Nanobody mutations against a Pedobacter helix-turn-helix protein

The target is a helix-turn-helix domain-containing protein from Pedobacter: MEISEIVTKADIKQLKEDIFEELRRNRFFGAKAPSKKEWLKSYEVCGLLSISKGTLSSYRRRGIVRYSKIGGLMYYKYEDIEALLLKK

Starting nanobody, numbered sequentially along its chain: QVQLQESGGGLVQAGGSLRLSCAASGSIRPLVYMGWYRQAPGKQRELLASITINGNTNYADSVKDRFTISRDNAKNTVYLQINSLKPEDTAVYYCNSEEFPIRDRPNIYWGQGTQVTVSS

The two are predicted to dock like this:
């Protein structure tokens, strides 16, 4: 047996992390792990969804995107925005 | 290309009920909105009920106590339960849907319609 064929638990963990990092890069979130920011502002949502402020406003009024209004400002949970793109 | 197929229409006596179905096929992005409309001869098409991908519903005042919209996201199918039917409800019933846009261009699709006829 060639020694190079032995796979350790550390090798499997590293492969998992490499695959996960590649998936993050392909999700339009950049080369890093997703931001720890839990809440997004409207301009950040427009960038993530590739939509205009007008479309985002329409989606708020129509109940298509979840949001919270605090002091007249609109905030969006990152998790809710990501789920919108991943829903079938 | 999304295709919408309505079913469940037909002839029914006043006071009766029907359940309309609209199955969507061919979508590659989420269907963020599905709605039911009707159009009687000589009248404008009117929105009856809508449901979003989040399950938020909206109803026209004229039907909100008799009609119920629901959605099965796994089947991409929207339903309209129409109760206590009146001759005035006679119309062609249409579903539509909005697919999440590409480059801010929403794709909106319409079904061919299903006839509901309410006899007295």
């Amino acid at each position: 047996m060639e020694i190079s064929e032995i796979v350790t638990k550390a090798d499997i963990k590293q492969l998992k992390e490499d695959i996960f990092e590649e998936l993050r890069r392909n999700r339009f979130f950049g080369a890093k792990a997703p931001s720890k920011k839990e809440w997004l502002k409207s301009y950040e949502v427009c960038g993530l969804l590739s939509i205009s402020k007008g479309t985002l406003s329409s989606y708020r009024r129509r109940g298509i995107v979840r949001y919270s209004k605090i002091g007249g400002l609109m905030y969006y949970k990152y998790e809710d925005i990501e789920a919108l793109l991943l829903k079938k | 290309q999304v295709q919408l197929q309505e079913s469940g229409g037909g002839l029914v006596q006043a006071g009766g009920s029907l359940r309309l179905s609209c199955a969507a096929s061919g979508s590659i992005r989420p269907l963020v909105y599905m709605g039911w409309y009707r159009q009687a001869p000589g009248k404008q098409r009117e929105l009856l009920a809508s449901i979003t991908i989040n399950g938020n519903t909206n109803y026209a005042d004229s039907v909100k106590d008799r009609f119920t919209i629901s959605r099965d996201n796994a089947k991409n199918t929207v339903y309209l339960q129409i109760n206590s039917l009146k001759p005035e409800d006679t119309a062609v019933y249409y579903c539509n849907s909005e697919e999440f846009p590409i480059r801010d261009r929403p794709n909106i699709y319409w079904g061919q319609g299903t006839q509901v006829t309410v006899s007295s």

All structures and outcomes here are computed predictions, untested by experiment.

1. Problem: How does F100→L/P101→A in the nanobody's CDR3 compare with the starting design? Solution: Predicted binding is improved, making this variant the current lead. F100 lay against target L49, Y59 and L85; the smaller leucine meets Y59 and L84. Proline rested on target Y59, whereas alanine hydrogen-bonds to it through its backbone, perhaps helped by the NH that proline lacks. Binder I28, I102 and R103 gain contacts, while E98 loses its hydrogen bond to target Y59 and D104 loosens its hold on target S52. Neither mutation can be credited separately.

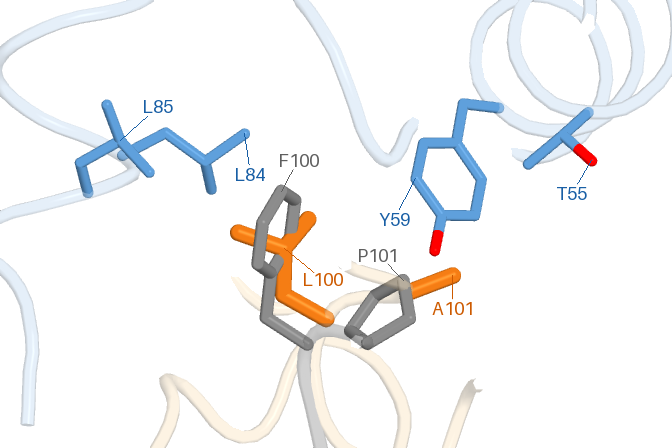
F100→L/P101→A near target T55, Y59, L84 and L85, with the old binder overlaid on the new pose (old side chains gray, new orange, target residues blue). Dashes in these pictures mark polar contacts in a single prediction; only those that persist from model to model count as bonds in the text.

2. Problem: What does E98→I do in CDR3? Solution: Predicted affinity is far lower, and the variant cannot be placed reliably on the target. E98 formed a salt bridge with target R62. Isoleucine cannot pair with that positive charge, which probably explains the loss.

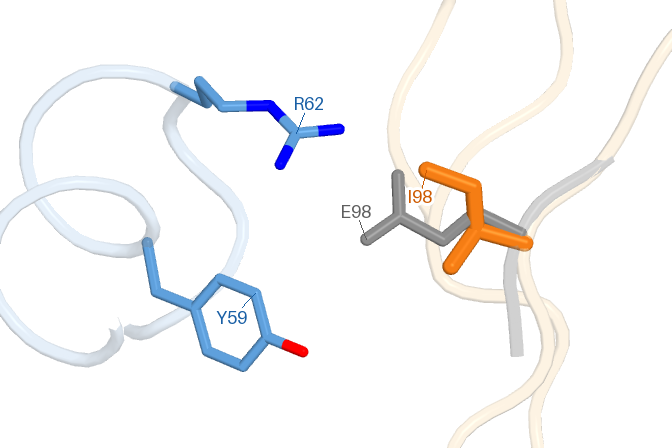
E98→I overlaid on the earlier pose, with target Y59 and R62.

3. Problem: How does D104→N in CDR3 fare? Solution: It is a poorer predicted binder. The aspartate touched target I51 and hydrogen-bonded to S50, S52 and T55; asparagine only grazes S50. Binder I28 and I53 also lose contacts. The two side chains are similar in size, so the charged carboxylate seems the better hydrogen-bond acceptor here.

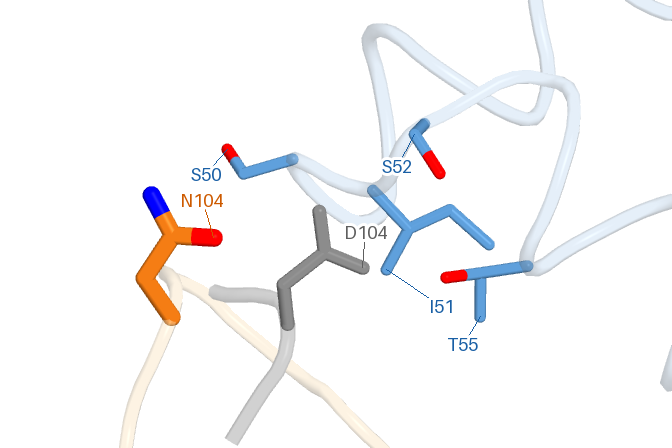
D104→N beside target S50, I51, S52 and T55.

4. Problem: What follows from Y33→V/P106→A, in CDR1 and CDR3? Solution: Predicted affinity is higher, and this variant becomes the current lead. Y33 only brushed target R62, while the compact valine sits against hydrophobic target I64. Position 106 makes no lasting contact either way, and binder I28 and I102 lose touch with target K9 and L15. The valine contact is a plausible cause, but the mutations are not tested apart.

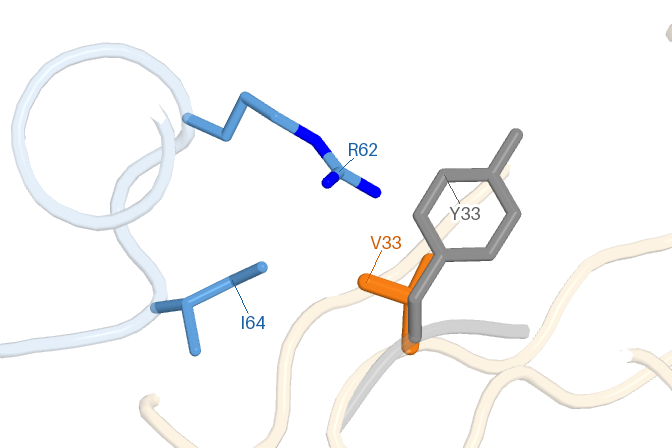
Y33→V with target R62 and I64.

5. Problem: What is the effect of L31→W/D104→Y, in CDR1 and CDR3? Solution: The result is a large predicted loss, with no dependable pose. L31 hardly reached target K88, but D104 lay against target I51 and hydrogen-bonded to S52 and T55. Losing that carboxylate is a likely cause, as with asparagine, though the bulky tryptophan may contribute.

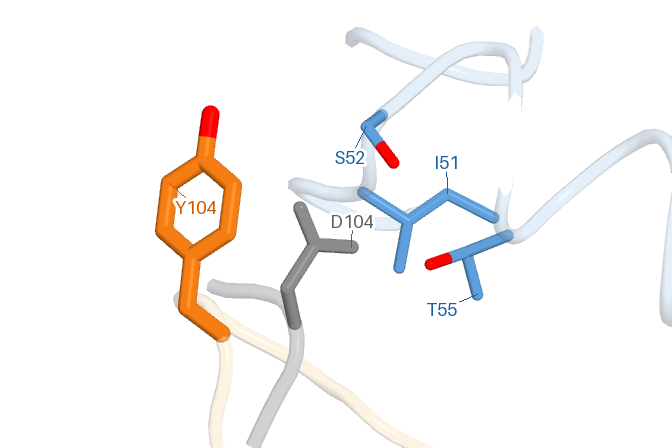
D104→Y overlaid on the earlier pose, with target I51, S52 and T55.

6. Problem: How does R29→Y/R103→I, in CDR1 and CDR3, compare with the current lead? Solution: Predicted binding is greatly reduced, and the binder's placement is uncertain. R29 had no lasting contact, and R103 bonded to target S50 backbone to backbone. A branched isoleucine might distort that stretch of loop, but the contacts do not single out either mutation.

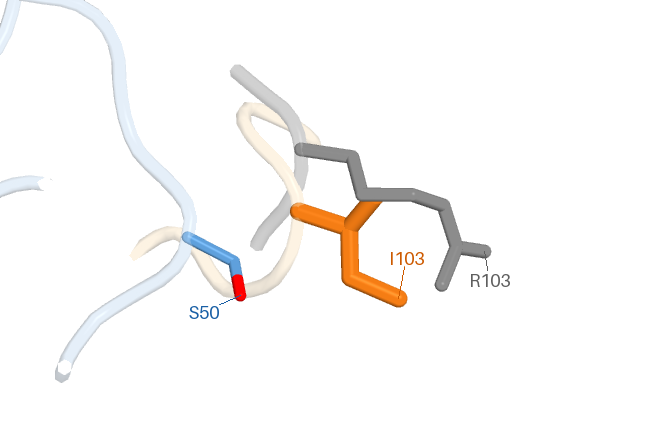
R103→I next to target S50.

7. Problem: Does N54→S in CDR2 make a difference? Solution: Predicted binding is essentially unchanged, so the current lead stays. Asparagine hydrogen-bonded to target R66 and the backbone of G63 and I64. Serine keeps the I64 bond and reaches R66 through its own backbone, while binder N56 settles against target G63. Either small polar residue appears adequate.

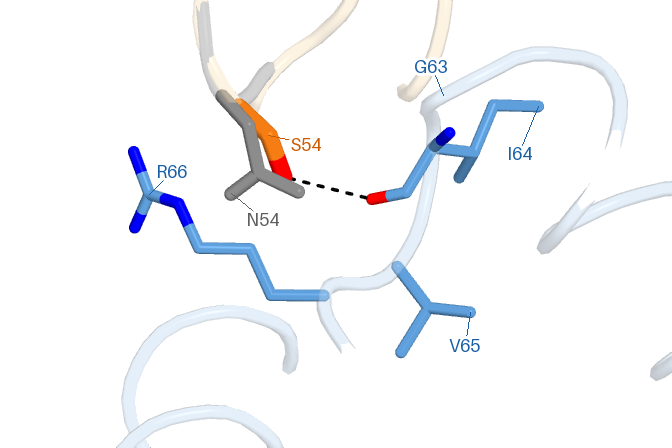
N54→S with target G63, I64, V65 and R66, the old binder overlaid on the new pose.

8. Problem: What happens with L31→D/A101→L, in CDR1 and CDR3? Solution: This is a much poorer predicted binder, with no trustworthy pose. L31 only skimmed target K88, whereas the backbone of A101 hydrogen-bonded to target Y59. Leucine may crowd that close approach, although the new charge at 31 could also be responsible.

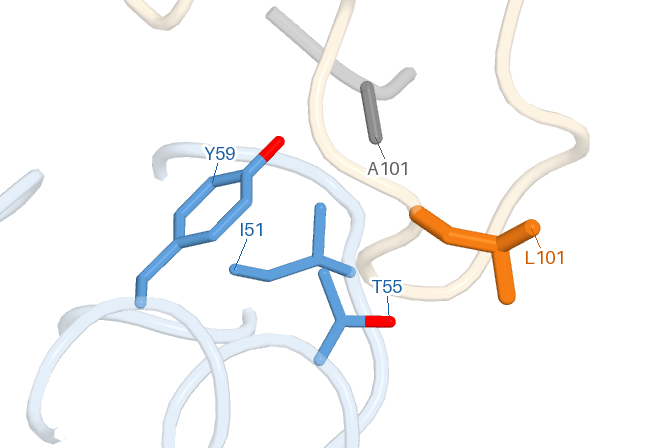
A101→L overlaid on the earlier pose, with target I51, T55 and Y59.

9. Problem: What does P30→Y do in CDR1? Solution: Predicted affinity falls sharply. Proline rested on target K87; tyrosine spreads across L84, L85, L86 and K87 and hydrogen-bonds to the L85 backbone. Binder N54 loses its bond to target G63. The wider contact does not explain the loss; proline's rigid ring may help shape CDR1.

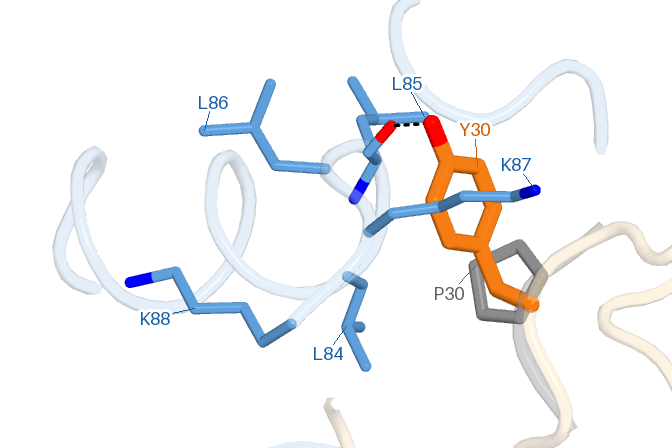
P30→Y alongside target L84, L85, L86, K87 and K88.

10. Problem: How does L31→N/E99→Y, in CDR1 and CDR3, fare? Solution: Predicted binding is reduced. L31 and E99 were only in glancing contact with target K88 and Y59, respectively, and neither replacement holds a contact. Such marginal changes do not account for the result.

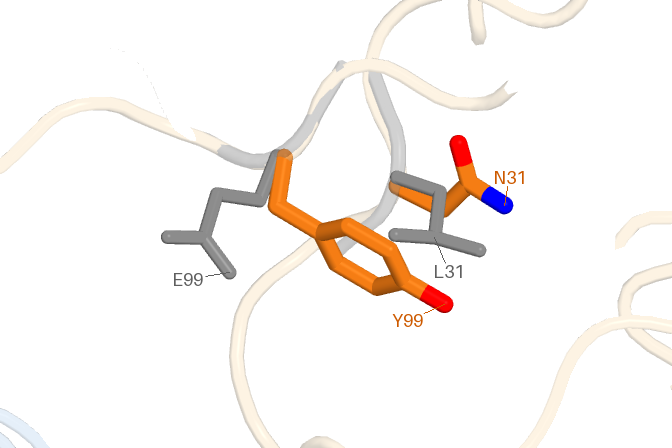
L31→N/E99→Y, the old binder overlaid on the new pose, with no target residue near enough to draw.

11. Problem: What is the effect of E98→K in CDR3? Solution: It gives a large predicted loss and no reliable pose. Lysine puts a positive charge where glutamate paired with target R62. As with isoleucine, the missing salt bridge is the likely cause, with repulsion possibly adding to it.

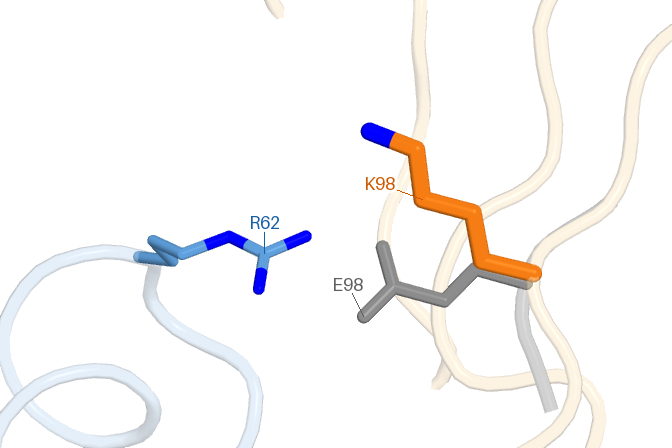
E98→K overlaid on the earlier pose, with target R62.

12. Problem: What follows from T52→W/E99→M, in CDR2 and CDR3? Solution: Predicted affinity is much lower, and the complex cannot be modelled with confidence. Binder T52 nestled against target G63 and hydrogen-bonded to its backbone, while E99 scarcely met target Y59. Tryptophan lacks the hydroxyl and may be too large, but the methionine's share is unknown.

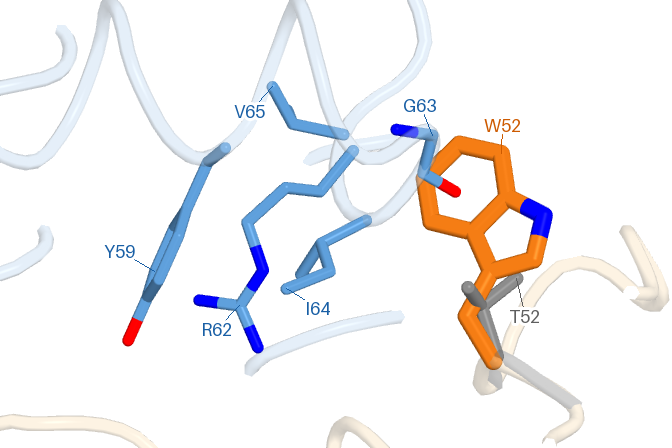
T52→W overlaid on the earlier pose, with target Y59, R62, G63, I64 and V65.

13. Problem: How does E98→G/L100→Y in CDR3 compare with the current lead? Solution: The variant is a far poorer predicted binder, and its pose is unresolved. Glycine gives up the salt bridge to target R62, and tyrosine replaces a leucine that lay against target Y59. The single mutations at 98 suggest the lost bridge would suffice, so this says little about tyrosine.

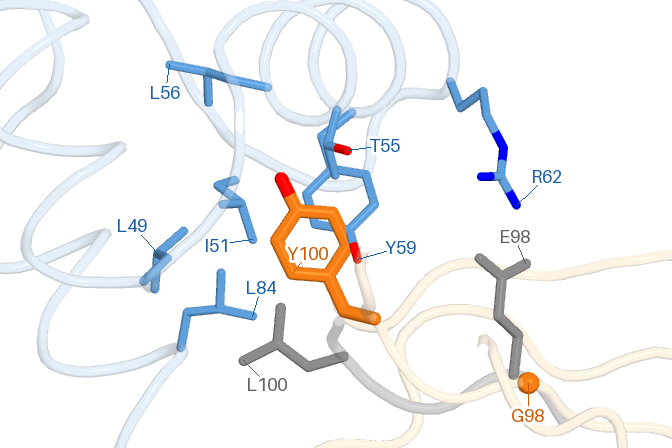
E98→G/L100→Y overlaid on the earlier pose, with target L49, I51, T55, L56, Y59, R62 and L84.

14. Problem: What happens with V32→Y/I102→Q, in CDR1 and CDR3? Solution: Predicted binding drops steeply, leaving no convincing pose. V32 made a hydrophobic contact with target I64, while I102 only brushed target L49 and S50. Tyrosine may not fit the valine's space, though the polar glutamine cannot be ruled out.

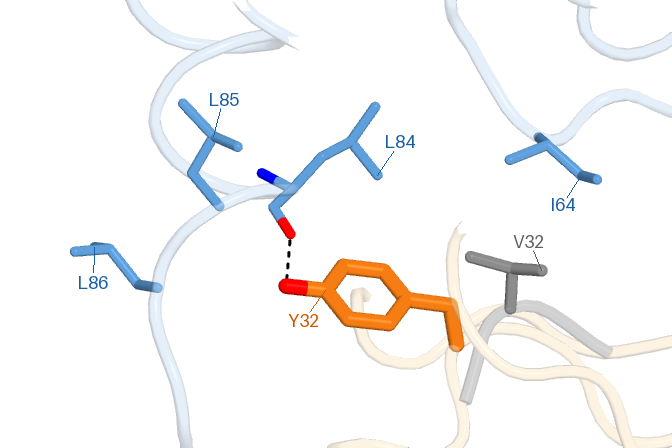
V32→Y near target I64, L84, L85 and L86.

15. Problem: What does E98→N/R103→K do in CDR3? Solution: A large predicted loss results, with the binder's position in doubt. Neutral asparagine cannot replace the salt bridge to target R62. Lysine keeps arginine's charge at a position that bonded to target S50 through the backbone, so the change at 98 is the likelier cause.

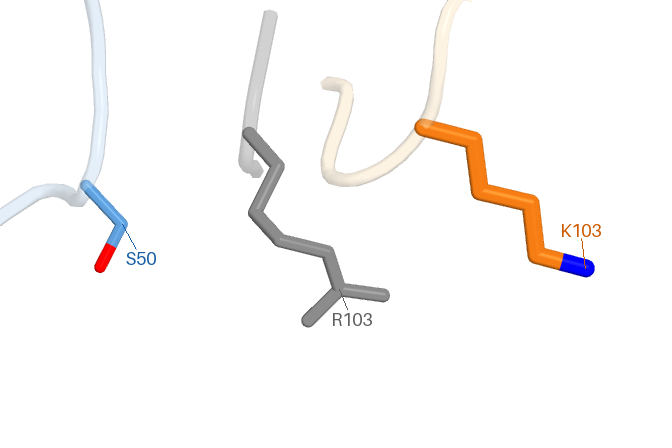
R103→K overlaid on the earlier pose, with target S50.

16. Problem: Does I53→S in CDR2 make a difference? Solution: Predicted affinity stays about level, and the current lead is kept. Isoleucine leaned on target L84 and K87; serine only grazes L84. Binder T52 loses its contacts with target G63, while N54 gains a backbone hydrogen bond to target R66. These shifts may offset each other, and hydrophobic bulk at 53 seems dispensable.

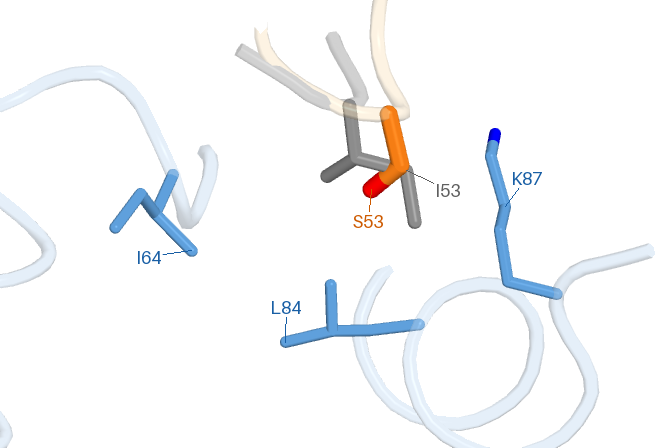
I53→S with target I64, L84 and K87.

17. Problem: How does P30→D in CDR1 fare? Solution: Predicted binding is strongly reduced. Aspartate touches target K87 just as proline did, with no salt bridge despite the opposite charges, so the contacts offer no explanation. Together with the tyrosine result, this suggests that proline's restraint on the backbone matters.

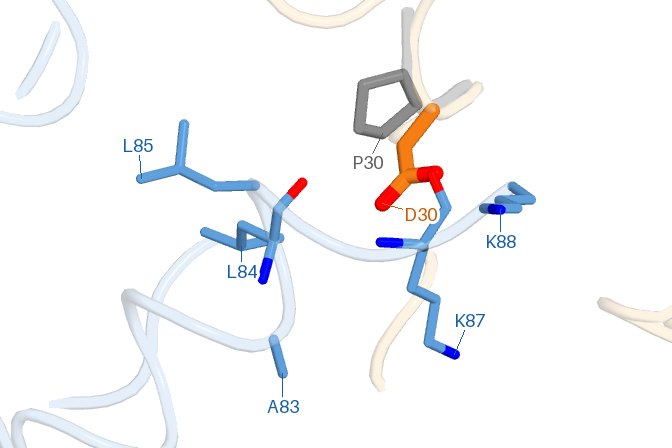
P30→D near target A83, L84, L85, K87 and K88.

18. Problem: What is the effect of R29→E/T52→L, in CDR1 and CDR2? Solution: It is a much poorer predicted binder, with no credible pose. R29 had no lasting contact, while binder T52 touched target G63 and hydrogen-bonded to its backbone. Leucine's bulk and missing hydroxyl may hurt, but the charge reversal at 29 could too.

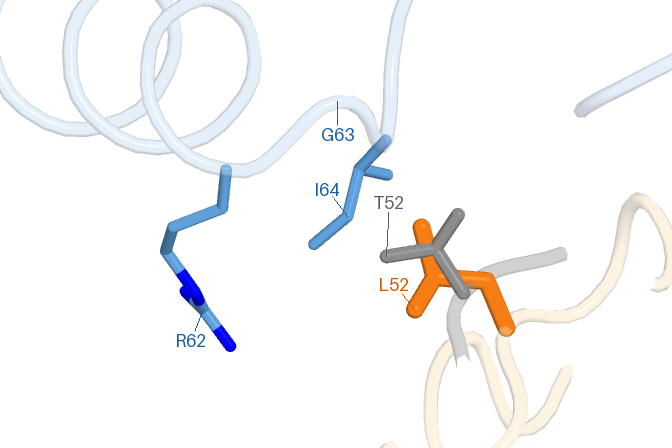
T52→L beside target R62, G63 and I64.

19. Problem: What follows from R103→G in CDR3? Solution: There is a predicted gain, and the variant becomes the current lead. Arginine bonded backbone to backbone with target S50; glycine keeps that bond and adds backbone hydrogen bonds to target S52 and T55. Binder R29 now bonds to the backbone of target L49, and N54 gains a backbone bond to target R66, while D104 loses its contacts with target I51 and the S52 backbone. Flexible glycine probably lets CDR3 fit more closely, which isoleucine and lysine would not offer.

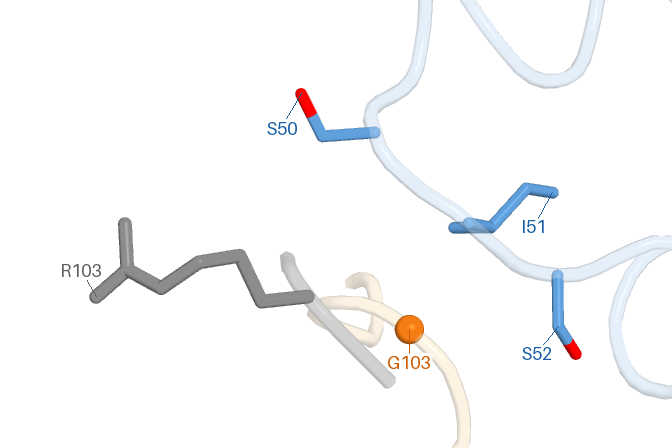
R103→G with target S50, I51 and S52.

The best design overall carries Y33→V/F100→L/P101→A/R103→G/P106→A. It is a far better predicted binder than the starting design, and its interface is modelled with confidence.

Final sequence: QVQLQESGGGLVQAGGSLRLSCAASGSIRPLVVMGWYRQAPGKQRELLASITINGNTNYADSVKDRFTISRDNAKNTVYLQINSLKPEDTAVYYCNSEELAIGDRANIYWGQGTQVTVSS

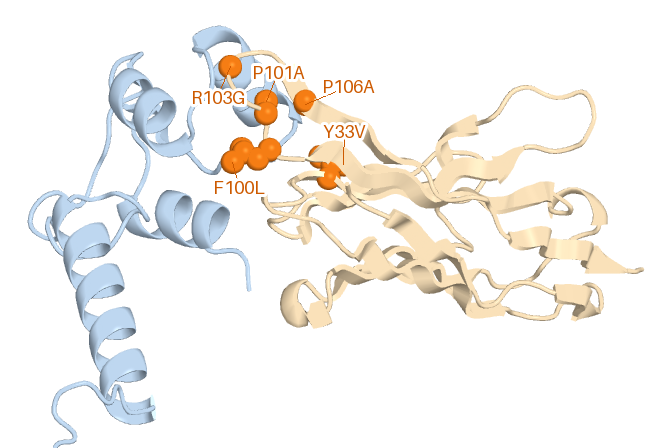
The whole final complex, with the target pale blue, the binder pale orange and side chains that differ from the start as orange spheres.

What does this target want from a binder? In CDR3, the predictions favor glutamate at 98 to pair with target R62, and aspartate at 104 to hydrogen-bond with target S52 and T55. Between them, they favor leucine at 100 against target Y59 and L84, and small residues whose backbones can bond to the target: alanine at 101 and glycine at 103. In CDR1, they favor proline at 30 beside target L84, L85 and K87, and valines at 32 and 33 against target I64. In CDR2, small polar residues at 52, 54 and 56 suit the backbone of target G63 and I64, and serine is tolerated at 53 or 54. Of the retained mutations, only R103→G is tested alone.

The predictions argue against removing the negative charge at binder 98 or 104, or replacing P30, even with a residue that makes more contact. Larger side chains at binder 32, 52 and 101 also look unfavorable, as does replacing L31, though that evidence comes only from paired mutations.